# Reshaping a minibinder against an OmpR/PhoB-type domain protein

The target is an OmpR/PhoB-type domain-containing protein from Alcaligenaceae, and the sequence used here may be a single domain of it. The site of interest spans helices, strands and loops, and offers a mixture of aromatic, polar and charged side chains.

Target sequence: MQAAGTPGGDGVARLMPAREPWRILYQGWVLITPAGKRIHLTGTERACFICLLESPKRELSRAAMSEFMTATNLRSVNVAISRLRKKVHESGERLPLHTVHGMGYVFVGDLATEE

The binder is a helical minibinder of 66 residues.

Starting sequence: NPLSPEEILQILLDTHKSIQTALEKYVEDNRGSLSEKDIEAVKAIKNKVFDIFGKRIDAVLDEMEQ

All structures and outcomes described here are computed predictions, with no measurement behind them. Each mutant is made from, and compared with, the best design so far, called the parent. The starting design is the first parent, and it cannot be placed on the target with confidence.

## Mutant 1: L13Y, K46Q and L61Y

With L13Y, K46Q and L61Y, the binder ranks lower than the parent. A leucine in each helix becomes a bulkier tyrosine, and the second helix loses a positive charge. Neither design has a reliable position on the target, so no contact explains the drop. The parent stays.

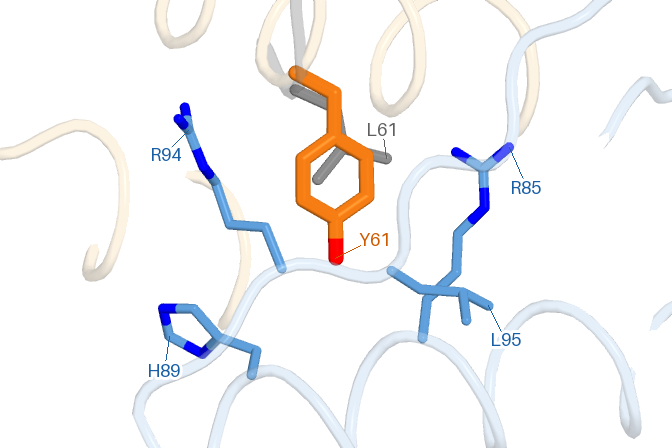
L61Y with target R85, H89, R94 and L95, the old binder laid onto the new pose; the old side chain is gray, the new one orange and target residues blue. Only one of the repeated predictions is pictured each time, with dashes for its possible hydrogen bonds; the description keeps to bonds found in a majority of the models.

## Mutant 2: L13F and E65D

The pair L13F and E65D is predicted to be harmful. Phenylalanine puts an aromatic ring in the binder's first helix, while aspartate keeps the negative charge near the end of the second but shortens its reach. The binder's placement remains uncertain, and both replacements are dropped.

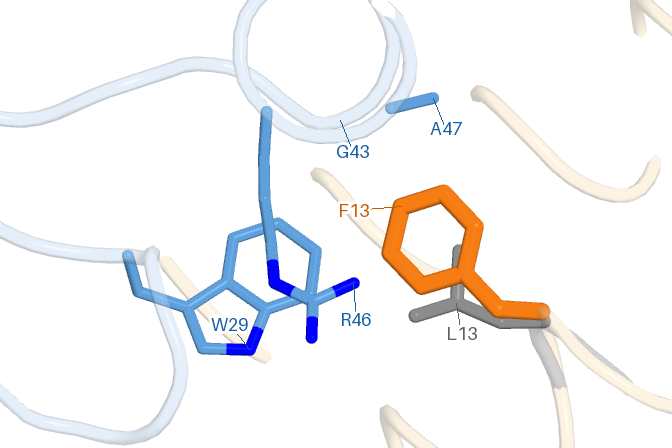
L13F with target W29, G43, R46 and A47, the old binder superposed on the new pose.

## Mutant 3: N47Q and G54W

After N47Q and G54W, predicted binding is essentially unchanged. Both lie in the binder's second helix, where one lengthens an amide side chain and the other replaces glycine with the largest aromatic residue. Tryptophan offers plenty of surface to bury, yet no dependable binding mode emerges, and the parent is kept.

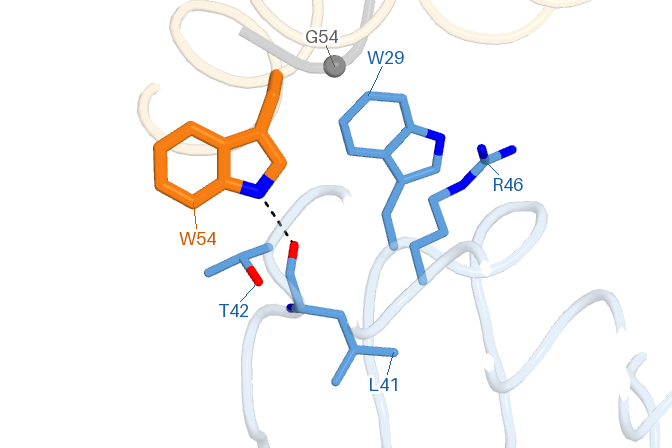
G54W with target W29, L41, T42 and R46.

## Mutant 4: K17N and I57L

Combining K17N with I57L reduces predicted binding. The binder's first helix trades a long, charged lysine for a short amide, and a hydrophobic side chain in the second changes its branching. Without a trustworthy complex for either design, the cause is unclear. Neither replacement is retained.

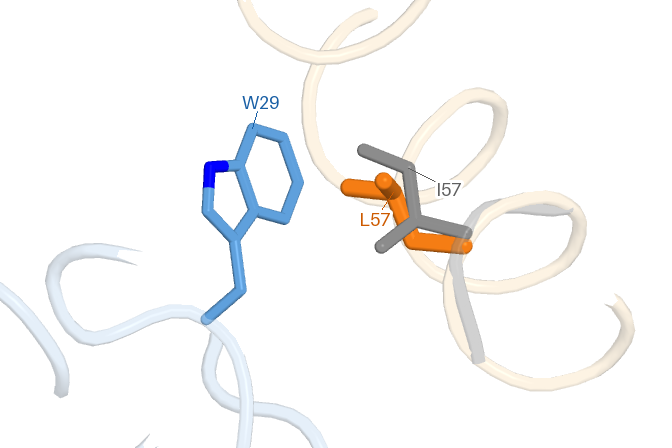
I57L with target W29, the old binder superposed on the new pose.

## Mutant 5: Q20L, F50I and L61Y

The mutant carrying Q20L, F50I and L61Y ranks lower. Binder position 20, in the first helix, turns hydrophobic, while the second helix loses a ring at 50 and gains one at 61. This redistribution of nonpolar surface leaves the docking unresolved, and the parent stands.

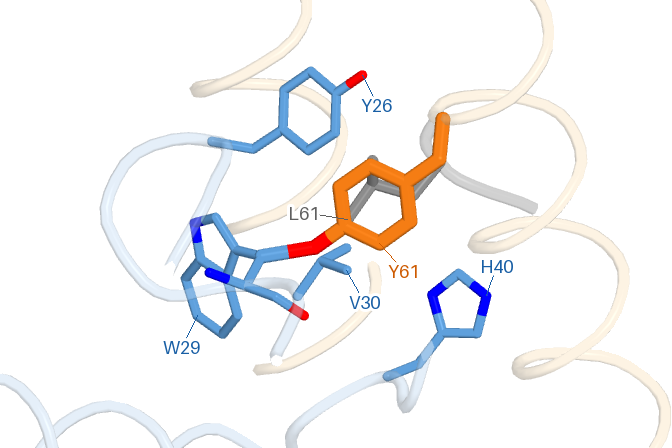
L61Y with target Y26, W29, V30 and H40.

## Mutant 6: N47E and F50R

Together, N47E and F50R are predicted to be harmful. They place opposite charges about one turn apart on the binder's second helix and remove an aromatic ring. There are no reliable contacts to interpret, and the result judges only the pair, which is set aside.

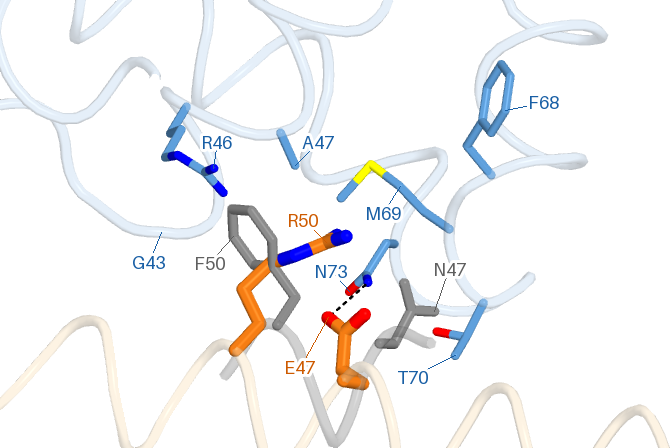
F50R and N47E with target G43, R46, A47, F68, M69, T70 and N73.

## Mutant 7: Q20Y and D62N

The replacements Q20Y and D62N are predicted to be harmless, though they bring no clear gain. One adds a ring to the binder's first helix, and the other neutralizes an acid in the second with little change of shape. The binder still finds no definite seat, so the parent remains.

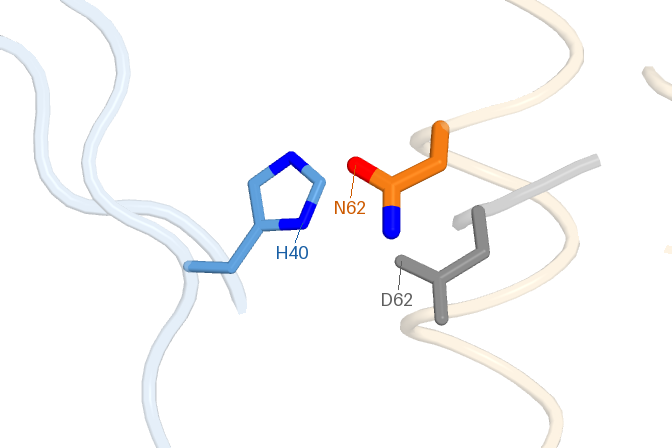
D62N with target H40.

## Mutant 8: F50M and L61W

With F50M and L61W, predicted binding is reduced. Both positions in the binder's second helix stay hydrophobic, with 50 becoming more flexible and 61 much larger. The modelled complex is too uncertain to show whether either shape is at fault, and the mutant is discarded.

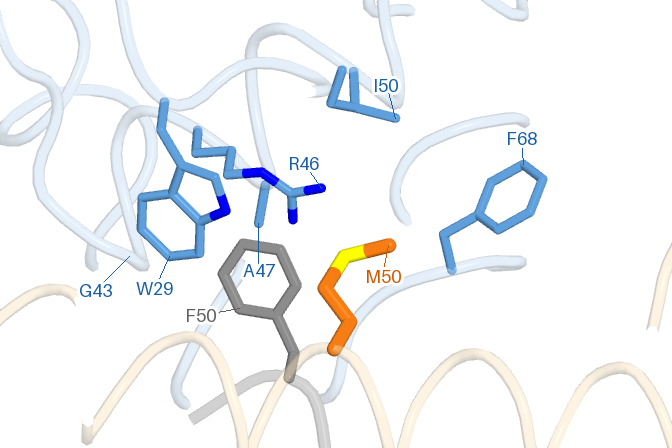
F50M with target W29, G43, R46, A47, I50 and F68.

## Mutant 9: L13I, K43M and F50Q

Introducing L13I, K43M and F50Q gives a design that ranks lower. Isoleucine is generally less suited to a helix than leucine, methionine removes the charge at binder position 43, and glutamine makes 50 polar. Any of these could matter, but there is no credible interface to examine. None is carried forward.

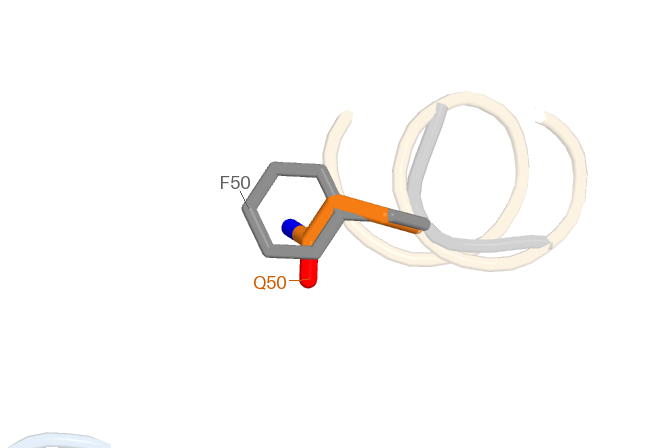
F50Q, with the old binder superposed on the new pose and no target residue near enough to draw.

## Mutant 10: L13F and L61Y

Pairing L13F with L61Y is predicted to be harmful, and the starting design remains the parent. Each binder helix exchanges a leucine for an aromatic residue, and the placement stays in doubt. Every mutant so far with a ring at 13 or 61 has ranked lower, which suggests that leucine suits these positions better, although none tests a ring alone.

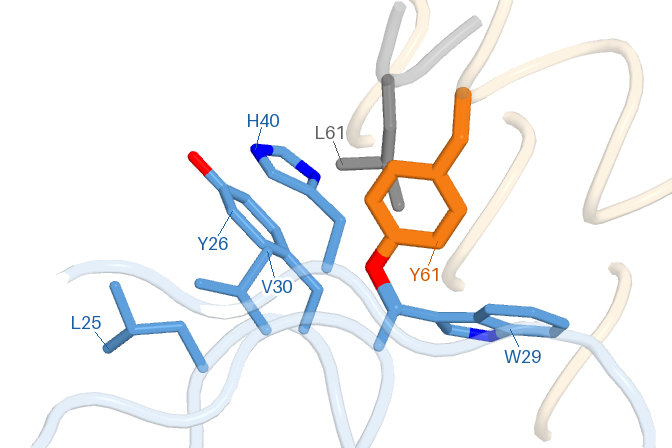
L61Y with target L25, Y26, W29, V30 and H40.

## Mutant 11: I8T, H16N and N47E

With I8T, H16N and N47E, predicted binding is improved. The binder now takes a well-defined position, which the parent lacked. In its first helix, T8 makes no consistent contact and N16 only grazes target W29. In its second, E47 packs against target T70 and N73 and hydrogen-bonds to both the backbone and the side chain of T70.

Glutamate reaches farther than asparagine, and its carboxylate readily accepts hydrogen bonds, so E47 plausibly anchors the binder to this target loop. It cannot take sole credit, since the replacements arrive together and N47E ranked lower when paired with F50R. All three pass into the new parent.

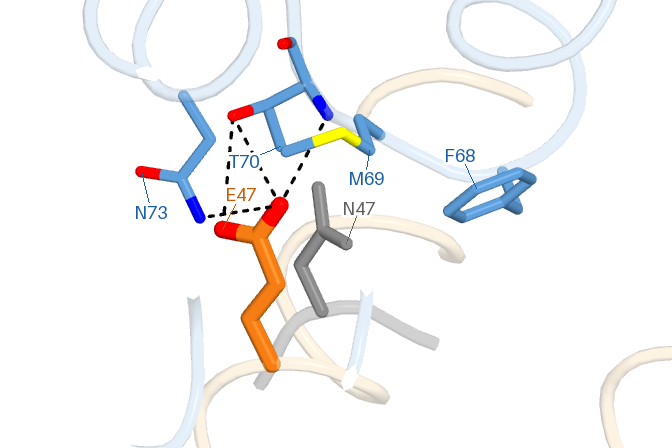
N47E with target F68, M69, T70 and N73.

## Mutant 12: F50H, G54K and D58L

Under F50H, G54K and D58L, the modelled interface deteriorates sharply. These positions follow one face of the binder's second helix. In the parent, F50 rests against target W29 and R46, while G54 and D58 just brush W29. The mutant no longer has a reliable placement.

A lysine in place of glycine may crowd target W29 or bring positive charge too near R46, but the other replacements could also be responsible. The parent is kept.

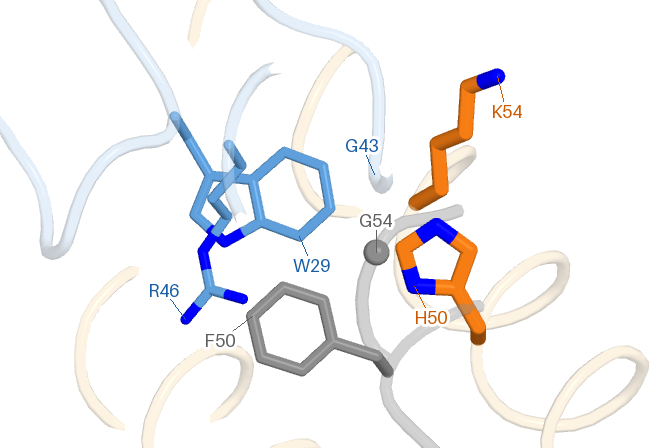
F50H and G54K with target W29, G43 and R46.

## Mutant 13: E40Q and L61E

The combination of E40Q and L61E makes the modelled interaction much weaker. In the parent, these residues hold opposite ends of the second helix to the target. E40 lies against target T70 and hydrogen-bonds to the backbone of A71, while L61 nestles among target Y26, V30 and H40. After the change, the defined binding mode is lost.

Burying a carboxylate in that largely nonpolar patch is probably costly, and neutral glutamine may be a poorer partner for the backbone. The two effects cannot be separated here, and neither replacement is kept.

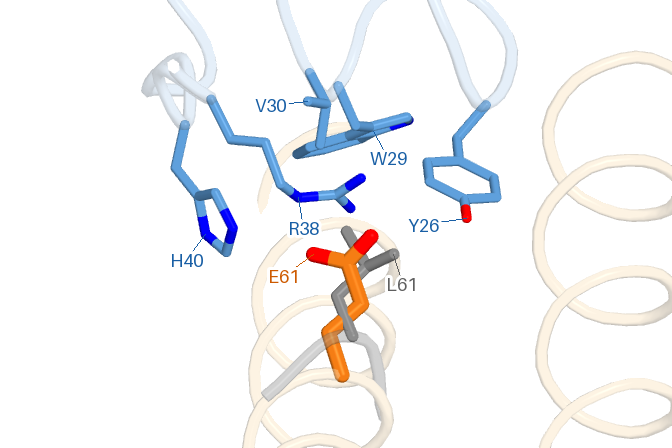
L61E with target Y26, W29, V30, R38 and H40, the mutant superposed on the parent's pose.

## Mutant 14: E24T and F50N

With E24T and F50N, the modelled interface improves greatly. Binder position 24, in the first helix, has no persistent target contact before or after. At 50, the ring that leaned on target W29 and R46 gives way to an asparagine that hydrogen-bonds to R46. Elsewhere, binder K17 gains packing against target Q27.

A short amide may put its oxygen at a good distance from the arginine and let the helices settle differently. Polarity alone seems insufficient, since mutants with glutamine, histidine or arginine at 50 ranked lower, albeit alongside other replacements. E24T may also contribute indirectly. This mutant becomes the parent.

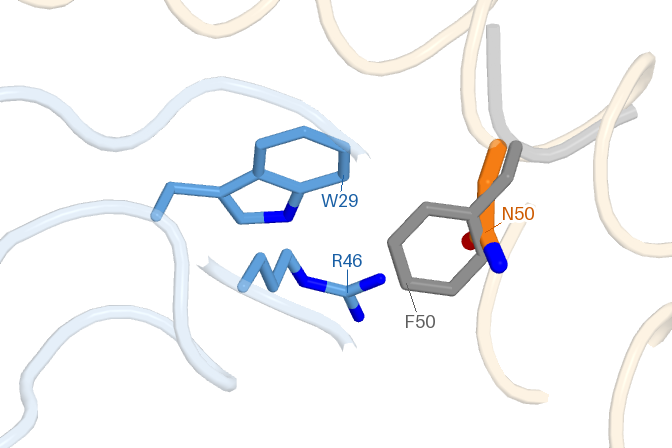
F50N with target W29 and R46.

## Mutant 15: K43Y and E47N

After K43Y and E47N, predicted binding is greatly reduced. In the parent's second helix, K43 hydrogen-bonds to the backbone of target S66 and lies along F68, M69 and T70, whereas tyrosine only skims T70. Binder E47 packs and hydrogen-bonds with target T70 and N73, but the restored asparagine holds no steady contact.

Other positions change too. Binder E40 loses its hold on target T70 and A71, and K17 leaves Q27. New packing of binder N50 on target W29, and of L61 on V30, does not compensate. The pattern suggests that the long, charged side chains at 40, 43 and 47 grip the loop as a group. The parent stays.

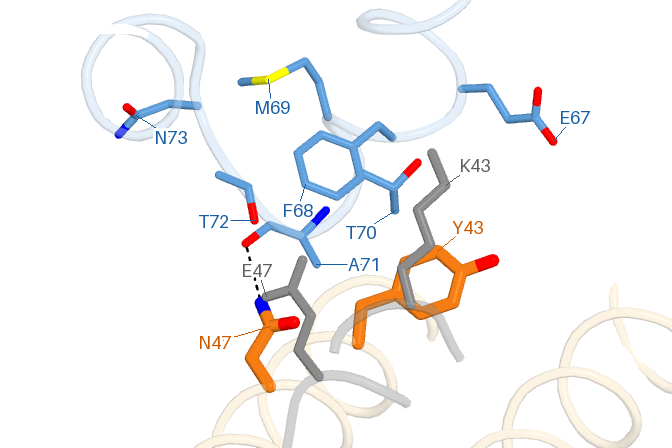
K43Y and E47N with target E67, F68, M69, T70, A71, T72 and N73.

## Mutant 16: D58K and D62E

With D58K and D62E, the modelled interaction gets stronger. Both sit toward the end of the binder's second helix. D58 hydrogen-bonds to target H40 in the parent, while K58 makes only glancing contact with it, and position 62 scarcely reaches H40 in either form.

These contacts do not explain the gain. Lysine and glutamate favor helices more than aspartate does, and opposite charges four residues apart can pair, so a steadier helix is one possible reason. Both replacements are kept.

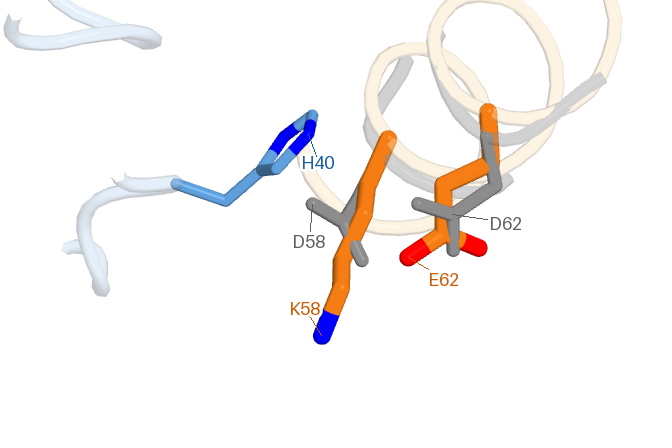
D58K and D62E with target H40.

## The resulting design

Mutant 16 is the best design overall. It carries I8T, H16N, E24T, N47E, F50N, D58K and D62E, ranks far higher than the start, and has a confidently predicted interface.

Final sequence: NPLSPEETLQILLDTNKSIQTALTKYVEDNRGSLSEKDIEAVKAIKEKVNDIFGKRIKAVLEEMEQ

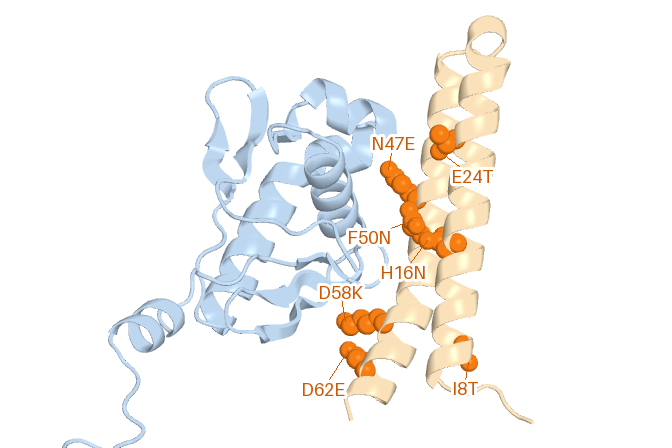
The whole final complex, with the target pale blue, the binder pale orange and side chains that differ from the start as orange spheres.

## What this target wants from a binder

The predictions favor a helix with long, charged side chains facing the target loop around T70. Binder E40 and K43 hydrogen-bond to the backbone of target A71 and S66, respectively, and E47 hydrogen-bonds to T70 and N73. All three also pack against T70. One turn along, a short amide at binder position 50 appears to suit target R46.

Beyond that, the favored contacts are mostly nonpolar. Binder I57 meets target W29, and L61 meets Y26 and H40. From the first helix, L9 and L13 cover target Y26, while L13 and K17 rest against Q27. An acid at binder position 65 completes the interface with a salt bridge to target R38 and a hydrogen bond to H40.

The predictions argue against aromatic rings at binder positions 13, 43 and 61, a charge at 61, neutralizing E40, returning 47 to asparagine, and combining H50, K54 and L58 beside target W29. These warnings all come from mutants with several replacements, so each is tentative for any single position. Overall, the favored binder offers hydrogen bonds to the target's T70 loop and R46, and aliphatic side chains to its Y26 and W29.